# Problems in Binding an Acyl-CoA N-Acyltransferase

The target is an Acyl-CoA N-acyltransferase from Pleosporales, with this sequence: MPSSSPAPPPQWIVTPVPPSSQDEILPFIAFARKCMFPNHTLTPDTSSLLSTPDSAFFCARSTQGSLIGIIGFIPYDFRFPHLSFQEKYKSFSTVEIIRLFVLPEWRGQGVAGALWDAVEEEAGRRKVECMYLHTHPFLEGAEGFWEKRGFEVVLKEEDGVWGTVHMERRLCGDQ

The starting design is a small binder of 75 residues: MDELFERLVDEHAEYIPDEEEREYMKDDFRDMWALLSEEGKEKLVEFLRESSPEEIFEFYEEMLIYMDRGQFFVA

Predicted complex (target, then binder):
């Protein structure tokens, strides 16, 4: 009776995405974007972002090898010149967490947390001093997810159309 | 309010010379519209009504950056 066998090992693993593997990731990123922005036509320069110096990306895969999730970071680029909180990032190494996405059918199983663990470990290995991200109210549960991982809100744009929530986490000591 | 939104987006798209780029901008604003709460939609309509072409362009640039590297689905 094959159906009586013990449950199989965990159904997914997280691995780094090396620069040489970027072409297999790009269609997955495009799919993730279409899930939220179905009418978006312009293809951003995603390959340039993935090859940015000092970036790191991680993917989650099923045991059959299918991509099911992604996360990454890039050096913070100071693109919000009107927001004073970013001035402190001139004083220490800061990365921005980007592109967290898990396929809908794989959510609620710890995949996002595992992707985050890989980022946290790599940022620590590189001696990154601060991590920055932003999120939005329409990403249900996102603020709480990041608060559990030590991020604190530095600004909520409550009067803005997007309602952007800016968050950071300082990496103190060698933990 | 959907009809007012569409008219305001069409009006702002007229500042873009290239017809294909106009359609891209309109599609992107429609995707944003679908994500917003009713309060967010009211803020967007007011923003579109009151803003200069330069302010709309800056807002659209922020939207494109988010579409490129934002977090899409968490937990």
């Amino acid at each position: 009776m094959p159906s009586s066998s013990p449950a199989p090992p965990p159904q997914w693993i997280v691995t780094p995405v090396p620069p040489s593997s970027q072409d297999e990731i790009l269609p997955f990123i495009a799919f993730a974007r279409k899930c939220m922005f179905p009418n978006h036509t312009l293809t951003p320069d995603t390959s340039s972002l993935l090859s940015t110096p000092d970036s790191a990306f991680f993917c989650a895969r099923s045991t059959q090898g299918s991509l099911i999730g992604i996360i990454g970071f890039i050096p913070y680029d100071f693109r919000f010149p009107h927001l004073s909180f970013q001035e402190k990032y001139k004083s220490f190494s800061t990365v921005e967490i980007i592109r967290l996405f898990v396929l809908p059918e794989w959510r609620g199983q710890g995949v996002a947390g595992a992707l985050w663990d890989a980022v946290e470990e790599e940022a620590g290995r590189r001696k990154v001093e601060c991590m920055y991200l932003h999120t939005h109210p329409f990403l249900e549960g996102a603020e709480g997810f990041w608060e559990k991982r030590g991020f604190e809100v530095v600004l909520k744009e409550e009067d803005g159309v997007w309602g952007t929530v800016h968050m950071e986490r300082r990496l103190c000591g060698d933990q | 309010m959907d009809e007012l939104f569409e008219r305001l987006v069409d009006e702002h798209a007229e500042y873009i010379p290239d017809e294909e780029e106009r359609e891209y901008m309109k599609d992107d604003f429609r995707d944003m519209w679908a994500l917003l709460s009713e309060e967010g939609k009211e803020k967007l309509v007011e923003f579109l009504r009151e803003s200069s072409p330069e302010e709309i362009f800056e807002f659209y640039e922020e939207m494109l950056i988010y579409m490129d590297r934002g977090q899409f689905f968490v937990a």

Every structure and every verdict below is a model's computed view of the interface, not a laboratory measurement.

## Helix 3 and the C-terminal tail

The first trial makes two edits to the starting design, F47A in the binder's helix 3 and F73I in its C-terminal tail. Could you say whether, after both, the binder attaches to the target better than before?

No, it is predicted to attach less well, so the starting design remains the current lead. F47 only grazes the target's V161, and so does A47. At position 73, phenylalanine packs on the target's C35, F101 and R107, while isoleucine keeps F101 and R107 but loses C35. A smaller side chain without an aromatic ring probably fills this spot less fully. Still, the edits came together, so the loss can't be pinned on either one.

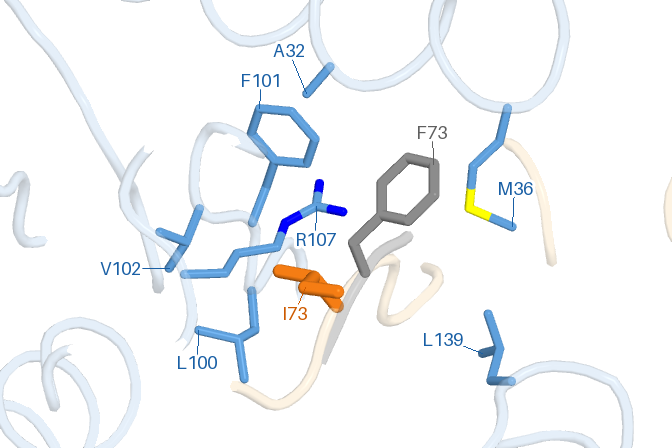
Close-up of F73I, with the old side chain in gray, the new one in orange and target residues including C35's neighbors A32 and M36, F101 and R107 in blue. The close-ups each come from a single predicted structure, whose polar contacts are dashed; some don't hold up in repeat predictions, and the text doesn't count them.

## Helix 2 and the start of helix 3

The next trial pairs D27N, in the binder's helix 2, with G40R, at helix 3. Does the pair improve or worsen binding to the target?

It is predicted to improve it, and both edits are carried forward into a new current lead. N27 rests against the target's N39 just as D27 did. The visible change is at position 40. Glycine has no side chain to offer and scarcely meets the target's V161, whereas the arginine side chain hydrogen-bonds to the backbone of the target's E158 and G160 and packs on G163. Nearby, the binder's K43 gives up its own hydrogen bond to the backbone of E158. A long, polar side chain that can reach this loop is a likely reason for the gain, though D27N was not tested apart from it.

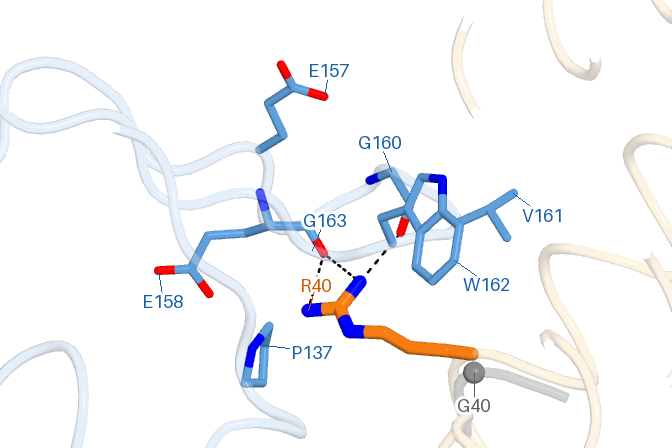
Close-up of G40R, with the target's E158, G160, V161 and G163 among the residues drawn.

True or false: the current lead with D28N in helix 2 and R40M in helix 3 would outperform the current lead itself in binding the target.

False; it is predicted to fall far short, and the lead is unchanged. N28 keeps the hydrogen bond that D28 makes to the target's H40, but loses the closer packing there. M40 drops arginine's hydrogen bonds to the backbone of E158 and G160 and packs on the target's F138 instead. Elsewhere, the binder's D68 loses its salt bridge with the target's R99. That lost charge pairing may contribute, but the contacts don't fully explain so large a drop, or say which edit drives it.

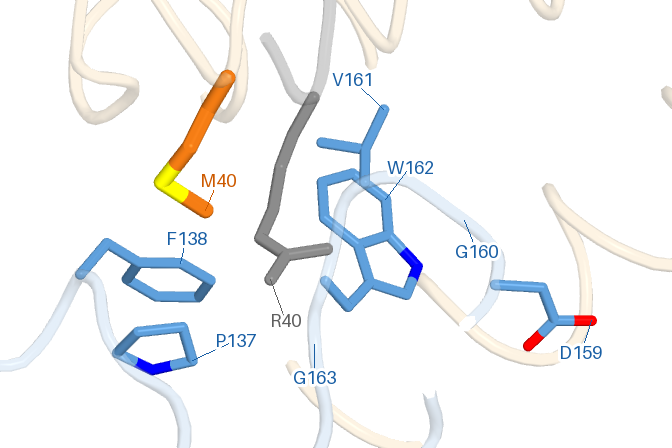
Close-up of R40M, with the target's F138, G160, W162 and G163 among the residues drawn.

Now take D31Y, in the middle of helix 2, together with V74K, near the end of the tail. Would the binder, so edited, attach to the target better than before?

No, the prediction is that it attaches far less well, and neither edit is kept. D31 packs on the target's F37, P38 and N39, and its side chain hydrogen-bonds to N39 and to the backbone of N39 and H40. Y31 gives up those polar contacts, packing on M36, F37 and P38 with a hydrogen bond to the backbone of M36. At position 74, the valine's packing on the target's R107 gives way to a hydrogen bond from the lysine's backbone. A compact, charged aspartate probably suits this polar stretch better than a bulky aromatic ring, but this trial alone can't separate the two edits.

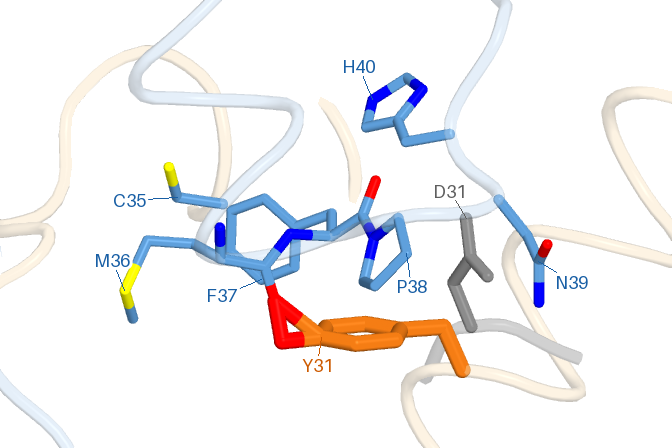
Close-up of D31Y, with the target's M36, F37, P38, N39 and H40 among the residues drawn.

Consider R40N and F73V, one in helix 3 and the other in the tail. Do they improve or worsen binding to the target?

They are predicted to worsen it, and the lead stands. The N40 side chain still finds a backbone hydrogen bond, now to the target's V161 rather than to E158 and G160. In the current lead, F73 packs on the target's L100, A112, A142 and F145. V73 touches F101 and R107 instead, while the backbone hydrogen bonding with L100 survives. Valine has less hydrophobic surface than phenylalanine, which may account for some of the loss, as it might for isoleucine at the same position. The share owed to R40N remains open.

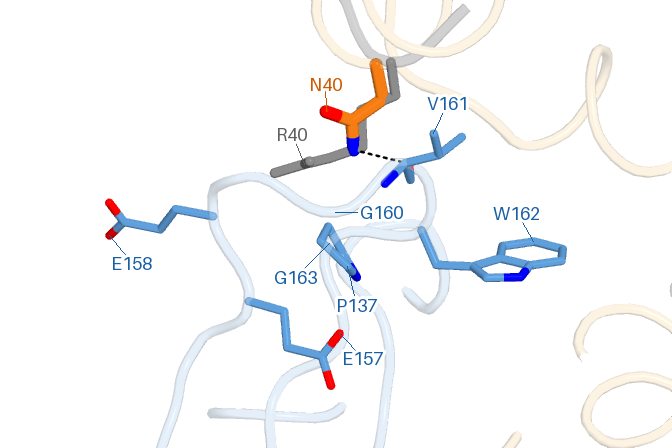
Close-up of R40N, with the target's E158, G160, V161 and G163 among the residues drawn.

True or false: with D28L in helix 2 and K43Y in helix 3, the binder would outperform the current lead.

False; it is predicted to do far worse, so both edits are dropped. L28 loses the hydrogen bond to the target's H40 and hardly meets that residue. Y43, by contrast, does well on paper: it packs on D159, G160 and V161 and hydrogen-bonds to the backbone of D159, where K43 only packed on D159 and V161. Farther off, the binder's Y66 lets go of the target's F37 and F138. Like asparagine, leucine removes the negative charge beside H40, and that may matter, but in each case a second edit clouds the reading.

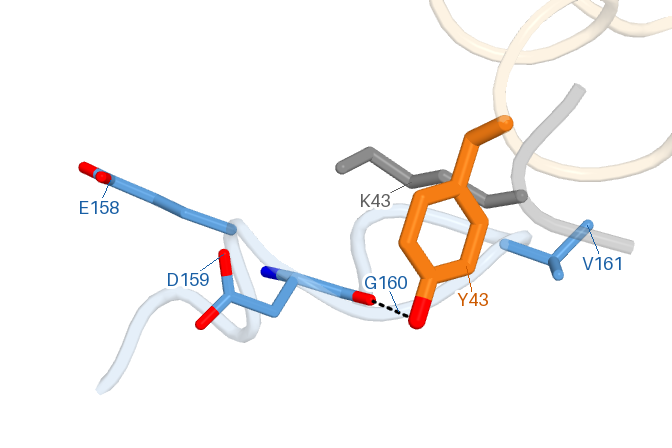
Close-up of K43Y, with the target's E158, D159, G160 and V161 drawn.

## The tail, and the helices facing V161 and W162

Here V74K returns, this time alone. Could you say whether it makes the binder attach better than before?

No, it is predicted to attach about as before, and the lead keeps its valine. V74 packs on the target's R107; K74 only brushes R107, F138 and E140. The binder's Q71 picks up a hydrogen bond to the backbone of the target's H134. A position with so little contact probably has little to lose. The result also sheds light on the earlier pairing with D31Y: since V74K alone costs almost nothing against the same lead, most of that large predicted loss likely traces to D31Y.

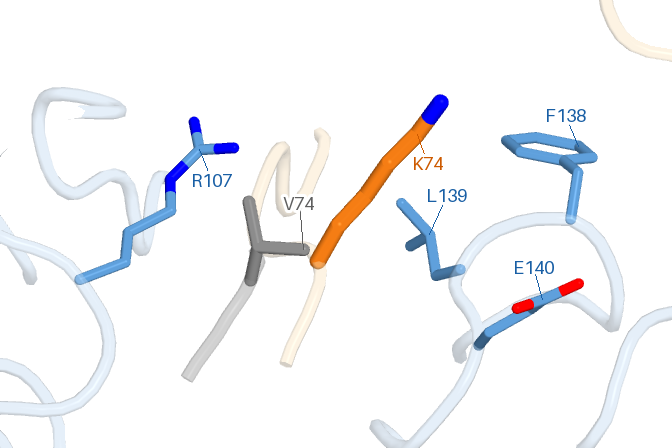
Close-up of V74K, with the target's R107, F138, L139 and E140 drawn.

Next comes F59L, a single edit in the binder's helix 4. Does it improve or worsen binding to the target?

It is predicted to improve it, and L59 is carried forward in a new current lead. Both side chains pack on the target's V161 and W162, so the hydrophobic contact is kept. The backbone of residue 59 gains a hydrogen bond to W162, and the neighboring binder residue F29 now packs on W162 as well. There are small costs, including the hydrogen bond between the binder's Q71 and the target's W146. Leucine is smaller than phenylalanine but still hydrophobic, which may let the surrounding residues settle more closely around W162.

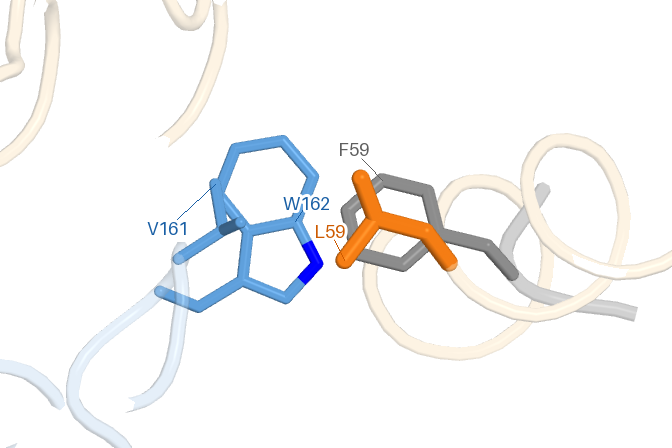
Close-up of F59L, with the target's V161 and W162 drawn.

True or false: L44F, in helix 3, would outperform the current lead in binding the target.

False; the two are predicted to tie, and L44 stays. Leucine packs on the target's V161, and phenylalanine packs on V161 and W162. The added aromatic contact comes with small shifts in the tail, where F73 gains the target's F145 but loses M36, and V74 loses F145. Both side chains are hydrophobic, so either probably suits this greasy patch.

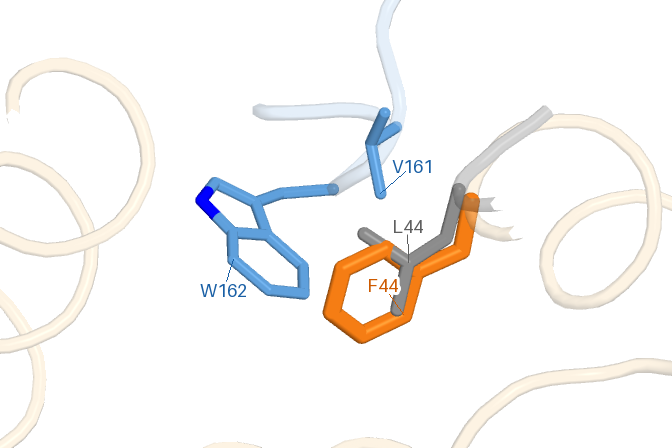
Close-up of L44F, with the target's V161 and W162 drawn.

## Helix 4 and its neighbors

R69 lies toward the end of helix 4, among charged residues of the target. After R69W, would the binder attach better than before?

No, about as before, by prediction, and the lead does not change. R69 forms salt bridges with the target's D77 and E96, packs on L49, R79 and I98, and shares backbone hydrogen bonding with R99. W69 keeps only the packing on R79. That looks like a heavy loss, yet arginine also sits close to R79, which carries the same charge. Relief from that repulsion may offset part of what is given up, though the contacts alone would not have foretold a tie.

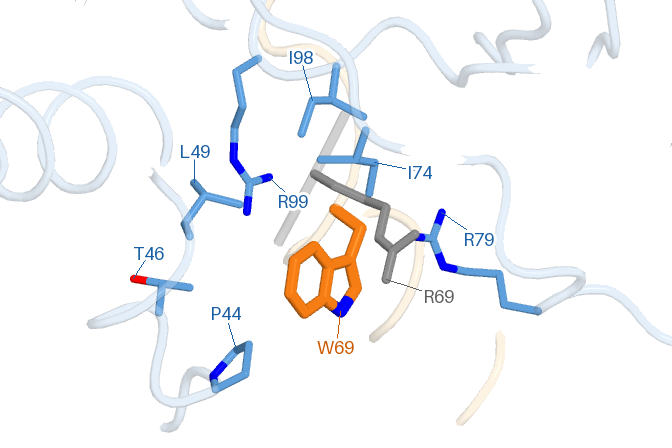
Close-up of R69W, with the target's L49, R79, I98 and R99 among the residues drawn.

Y24E in helix 2 and M63V in helix 4 are tried together. Do they improve or worsen binding to the target?

They are predicted to worsen it, and neither is kept. Y24 packs on the target's T41 and L42, while E24 scarcely touches T41. V63 still packs on W162, as M63 does, but around it the binder's F29 loses W162 and M32 loses F37 and F138. A charged glutamate is a poor substitute for an aromatic ring against L42, and valine is smaller than methionine. Either could plausibly contribute, and the trial doesn't tell them apart.

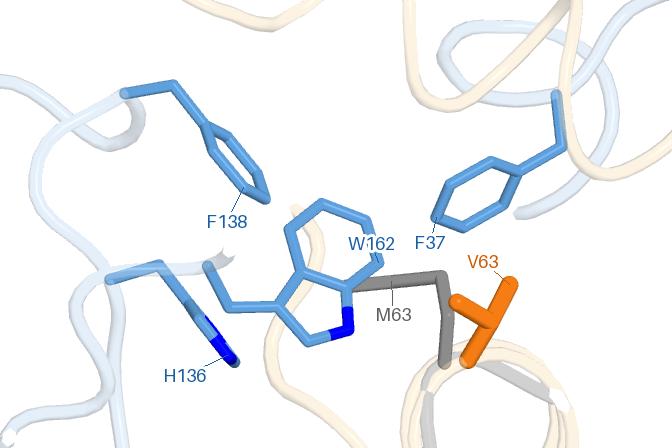
Close-up of M63V, with the target's F37, H136, F138 and W162 drawn.

True or false: R69H, a second edit at this helix 4 position, would outperform the current lead.

False; a tie is predicted, and R69 remains. Histidine, like tryptophan, keeps the packing on the target's R79 and loses the salt bridges with D77 and E96, along with the backbone hydrogen bonding to R99. Meanwhile the binder's Y66 swaps the target's F37 and F138 for F80, W162 and T164. As with tryptophan, easing the like charges near R79 may balance some of the lost pairing.

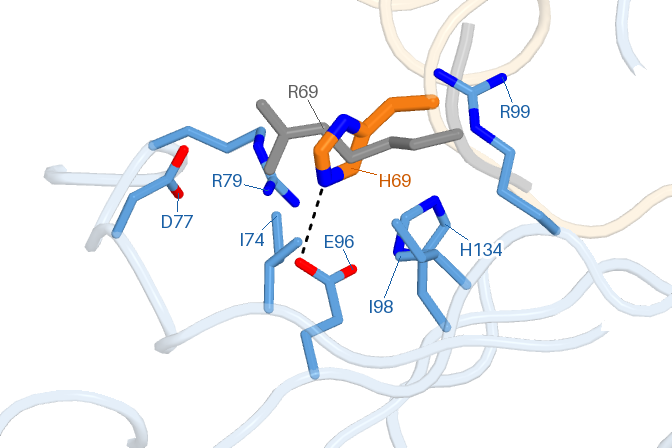
Close-up of R69H, with the target's D77, R79, E96, I98 and R99 among the residues drawn.

Back in helix 3, R40Y is tested on its own. Does the binder then attach to the target better than before?

No, the prediction is about the same, so R40 holds its place. The tyrosine gives up arginine's hydrogen bonds to the backbone of the target's E158 and G160, and packs instead on P137, W162 and G163. K43 regains a hydrogen bond to the backbone of E158. Aromatic packing near W162 may simply stand in for the polar contacts that are lost.

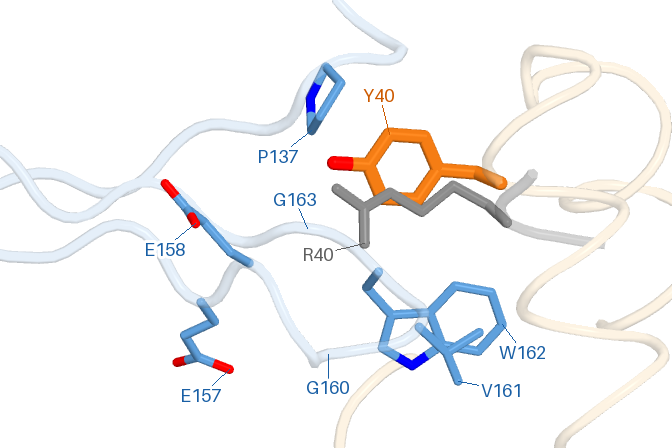
Close-up of R40Y, with the target's P137, E158, G160, W162 and G163 among the residues drawn.

## The tail and helix 4 once more

E62D in helix 4 is joined by V74L in the tail. Does this pair improve or worsen binding to the target?

Neither; it is predicted to be neutral, and the lead is kept. E62 sits close to the target's E157, a residue of like charge, while the shorter D62 lies away from it and just grazes W162. L74 packs on L100, A142 and F145 exactly as V74 does. Swapping one hydrophobic side chain for another, and one acid for another, probably changes too little to register.

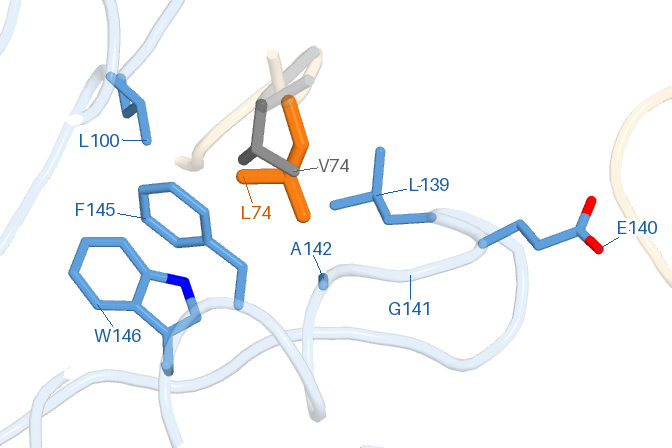
Close-up of V74L, with the target's L100, A142 and F145 among the residues drawn.

True or false: F72L, in the tail, would outperform the current lead in binding the target.

False; the two are predicted to tie, and F72 stays. Phenylalanine packs on the target's A32, R33, M36, F37 and F101. Leucine holds on to A32, M36 and F101 but loses R33 and F37. The backbone hydrogen bonding with L100 is present either way. The contact that remains is largely hydrophobic, which leucine can probably supply well enough.

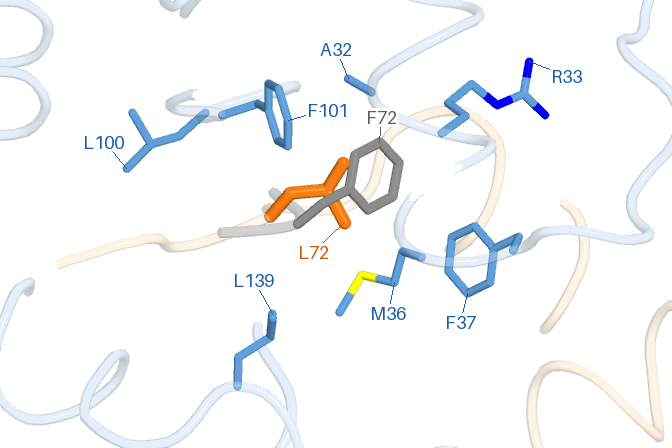
Close-up of F72L, with the target's A32, R33, M36, F37 and F101 among the residues drawn.

R40N and F72W go in together, in helix 3 and the tail. Could you say whether they make the binder attach better than before?

No, about as before, according to the prediction, and neither is adopted. The N40 side chain hydrogen-bonds to the backbone of the target's G160 and V161, in place of arginine's E158 and G160. W72 leaves M36 and F37 but packs on I29, A32, R33, R99 and F101, again with the backbone hydrogen bonding to L100 intact. Another large hydrophobic side chain probably serves here. The tie also hints that R40N was not the main trouble when it was paired with F73V, although that trial used an earlier lead.

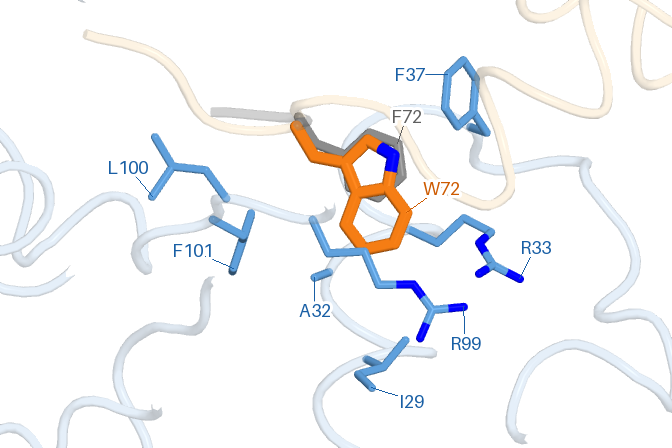
Close-up of F72W, with the target's I29, A32, R33, R99 and F101 among the residues drawn.

E62D appears again, now beside Y66R in the same helix. Do they improve or worsen binding to the target?

They are predicted to worsen it, and the lead is unchanged. Y66 packs on the target's F37, H136 and F138. R66 abandons all of these for F80 and W162, and gains a salt bridge with E157 and a backbone hydrogen bond to H134. D62 picks up a hydrogen bond to W162. Because E62D was neutral alongside V74L, suspicion falls on Y66R: a charged side chain probably can't replace an aromatic one beside F37 and F138, even with a new salt bridge.

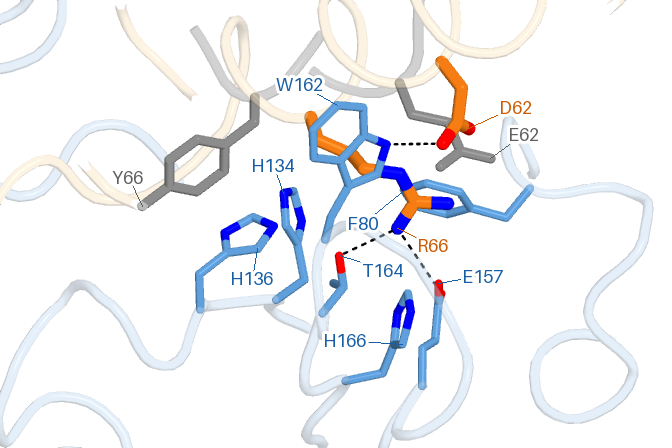
Close-up of Y66R and E62D, with the target's F80, H134, H136, E157 and W162 among the residues drawn.

True or false: V74A, in the tail, would outperform the current lead.

False; a tie is predicted, and the valine is retained. V74 packs on the target's L100, A142 and F145, while the smaller A74 packs on R107. The binder's F73 shifts as well, leaving M36, F101 and R107 for L100, L139 and G141. That rearrangement may make up for what alanine gives away.

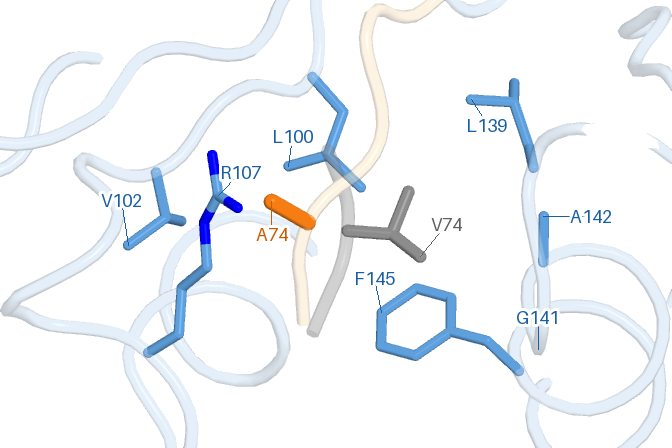
Close-up of V74A, with the target's L100, R107, A142 and F145 among the residues drawn.

The overall best is therefore the starting design with D27N, G40R and F59L, predicted to bind better than the start: MDELFERLVDEHAEYIPDEEEREYMKNDFRDMWALLSEERKEKLVEFLRESSPEEIFELYEEMLIYMDRGQFFVA

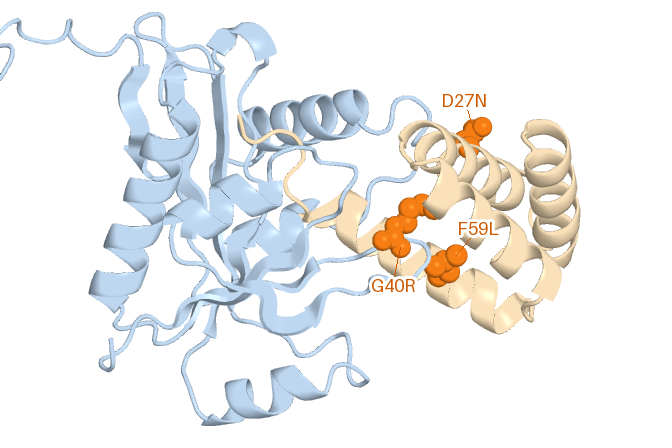
The whole final complex, with the target in pale blue, the binder in pale orange and the side chains that differ from the start as orange spheres.

## What this target wants from a binder

The predictions favor a compact acid at position 31 of the binder, where aspartate meets the target's N39 and H40; tyrosine there very likely accounts for a large loss. They also favor keeping aspartate at 28, beside H40, though both of its replacements were tried with other edits.

Around the target's V161 and W162, the predictions favor hydrophobic side chains. Leucine at 59 is the one edit shown to help by itself, and position 44 accepts leucine or phenylalanine. At 66, an aromatic residue facing F37 and F138 looks preferable to a charged one.

In the tail, phenylalanine at 73 seems worth keeping, since both smaller replacements came with losses, if never alone. Position 72 takes phenylalanine or leucine, and apparently tryptophan. Position 74 tolerates valine, lysine or alanine, and apparently leucine, so little is to be expected from it.

At 40, arginine arrived with a gain and reaches the backbone of E158 and G160, but tyrosine does as well. At 69, arginine's salt bridges can be given up without a predicted penalty.

What to avoid, then, is bulk in place of the aspartate at 31, charge in place of the aromatic at 66, and probably a trimmed side chain at 73. The paired losses at 24 with 63, and at 28 with 40 or 43, call for caution until each edit is tested alone.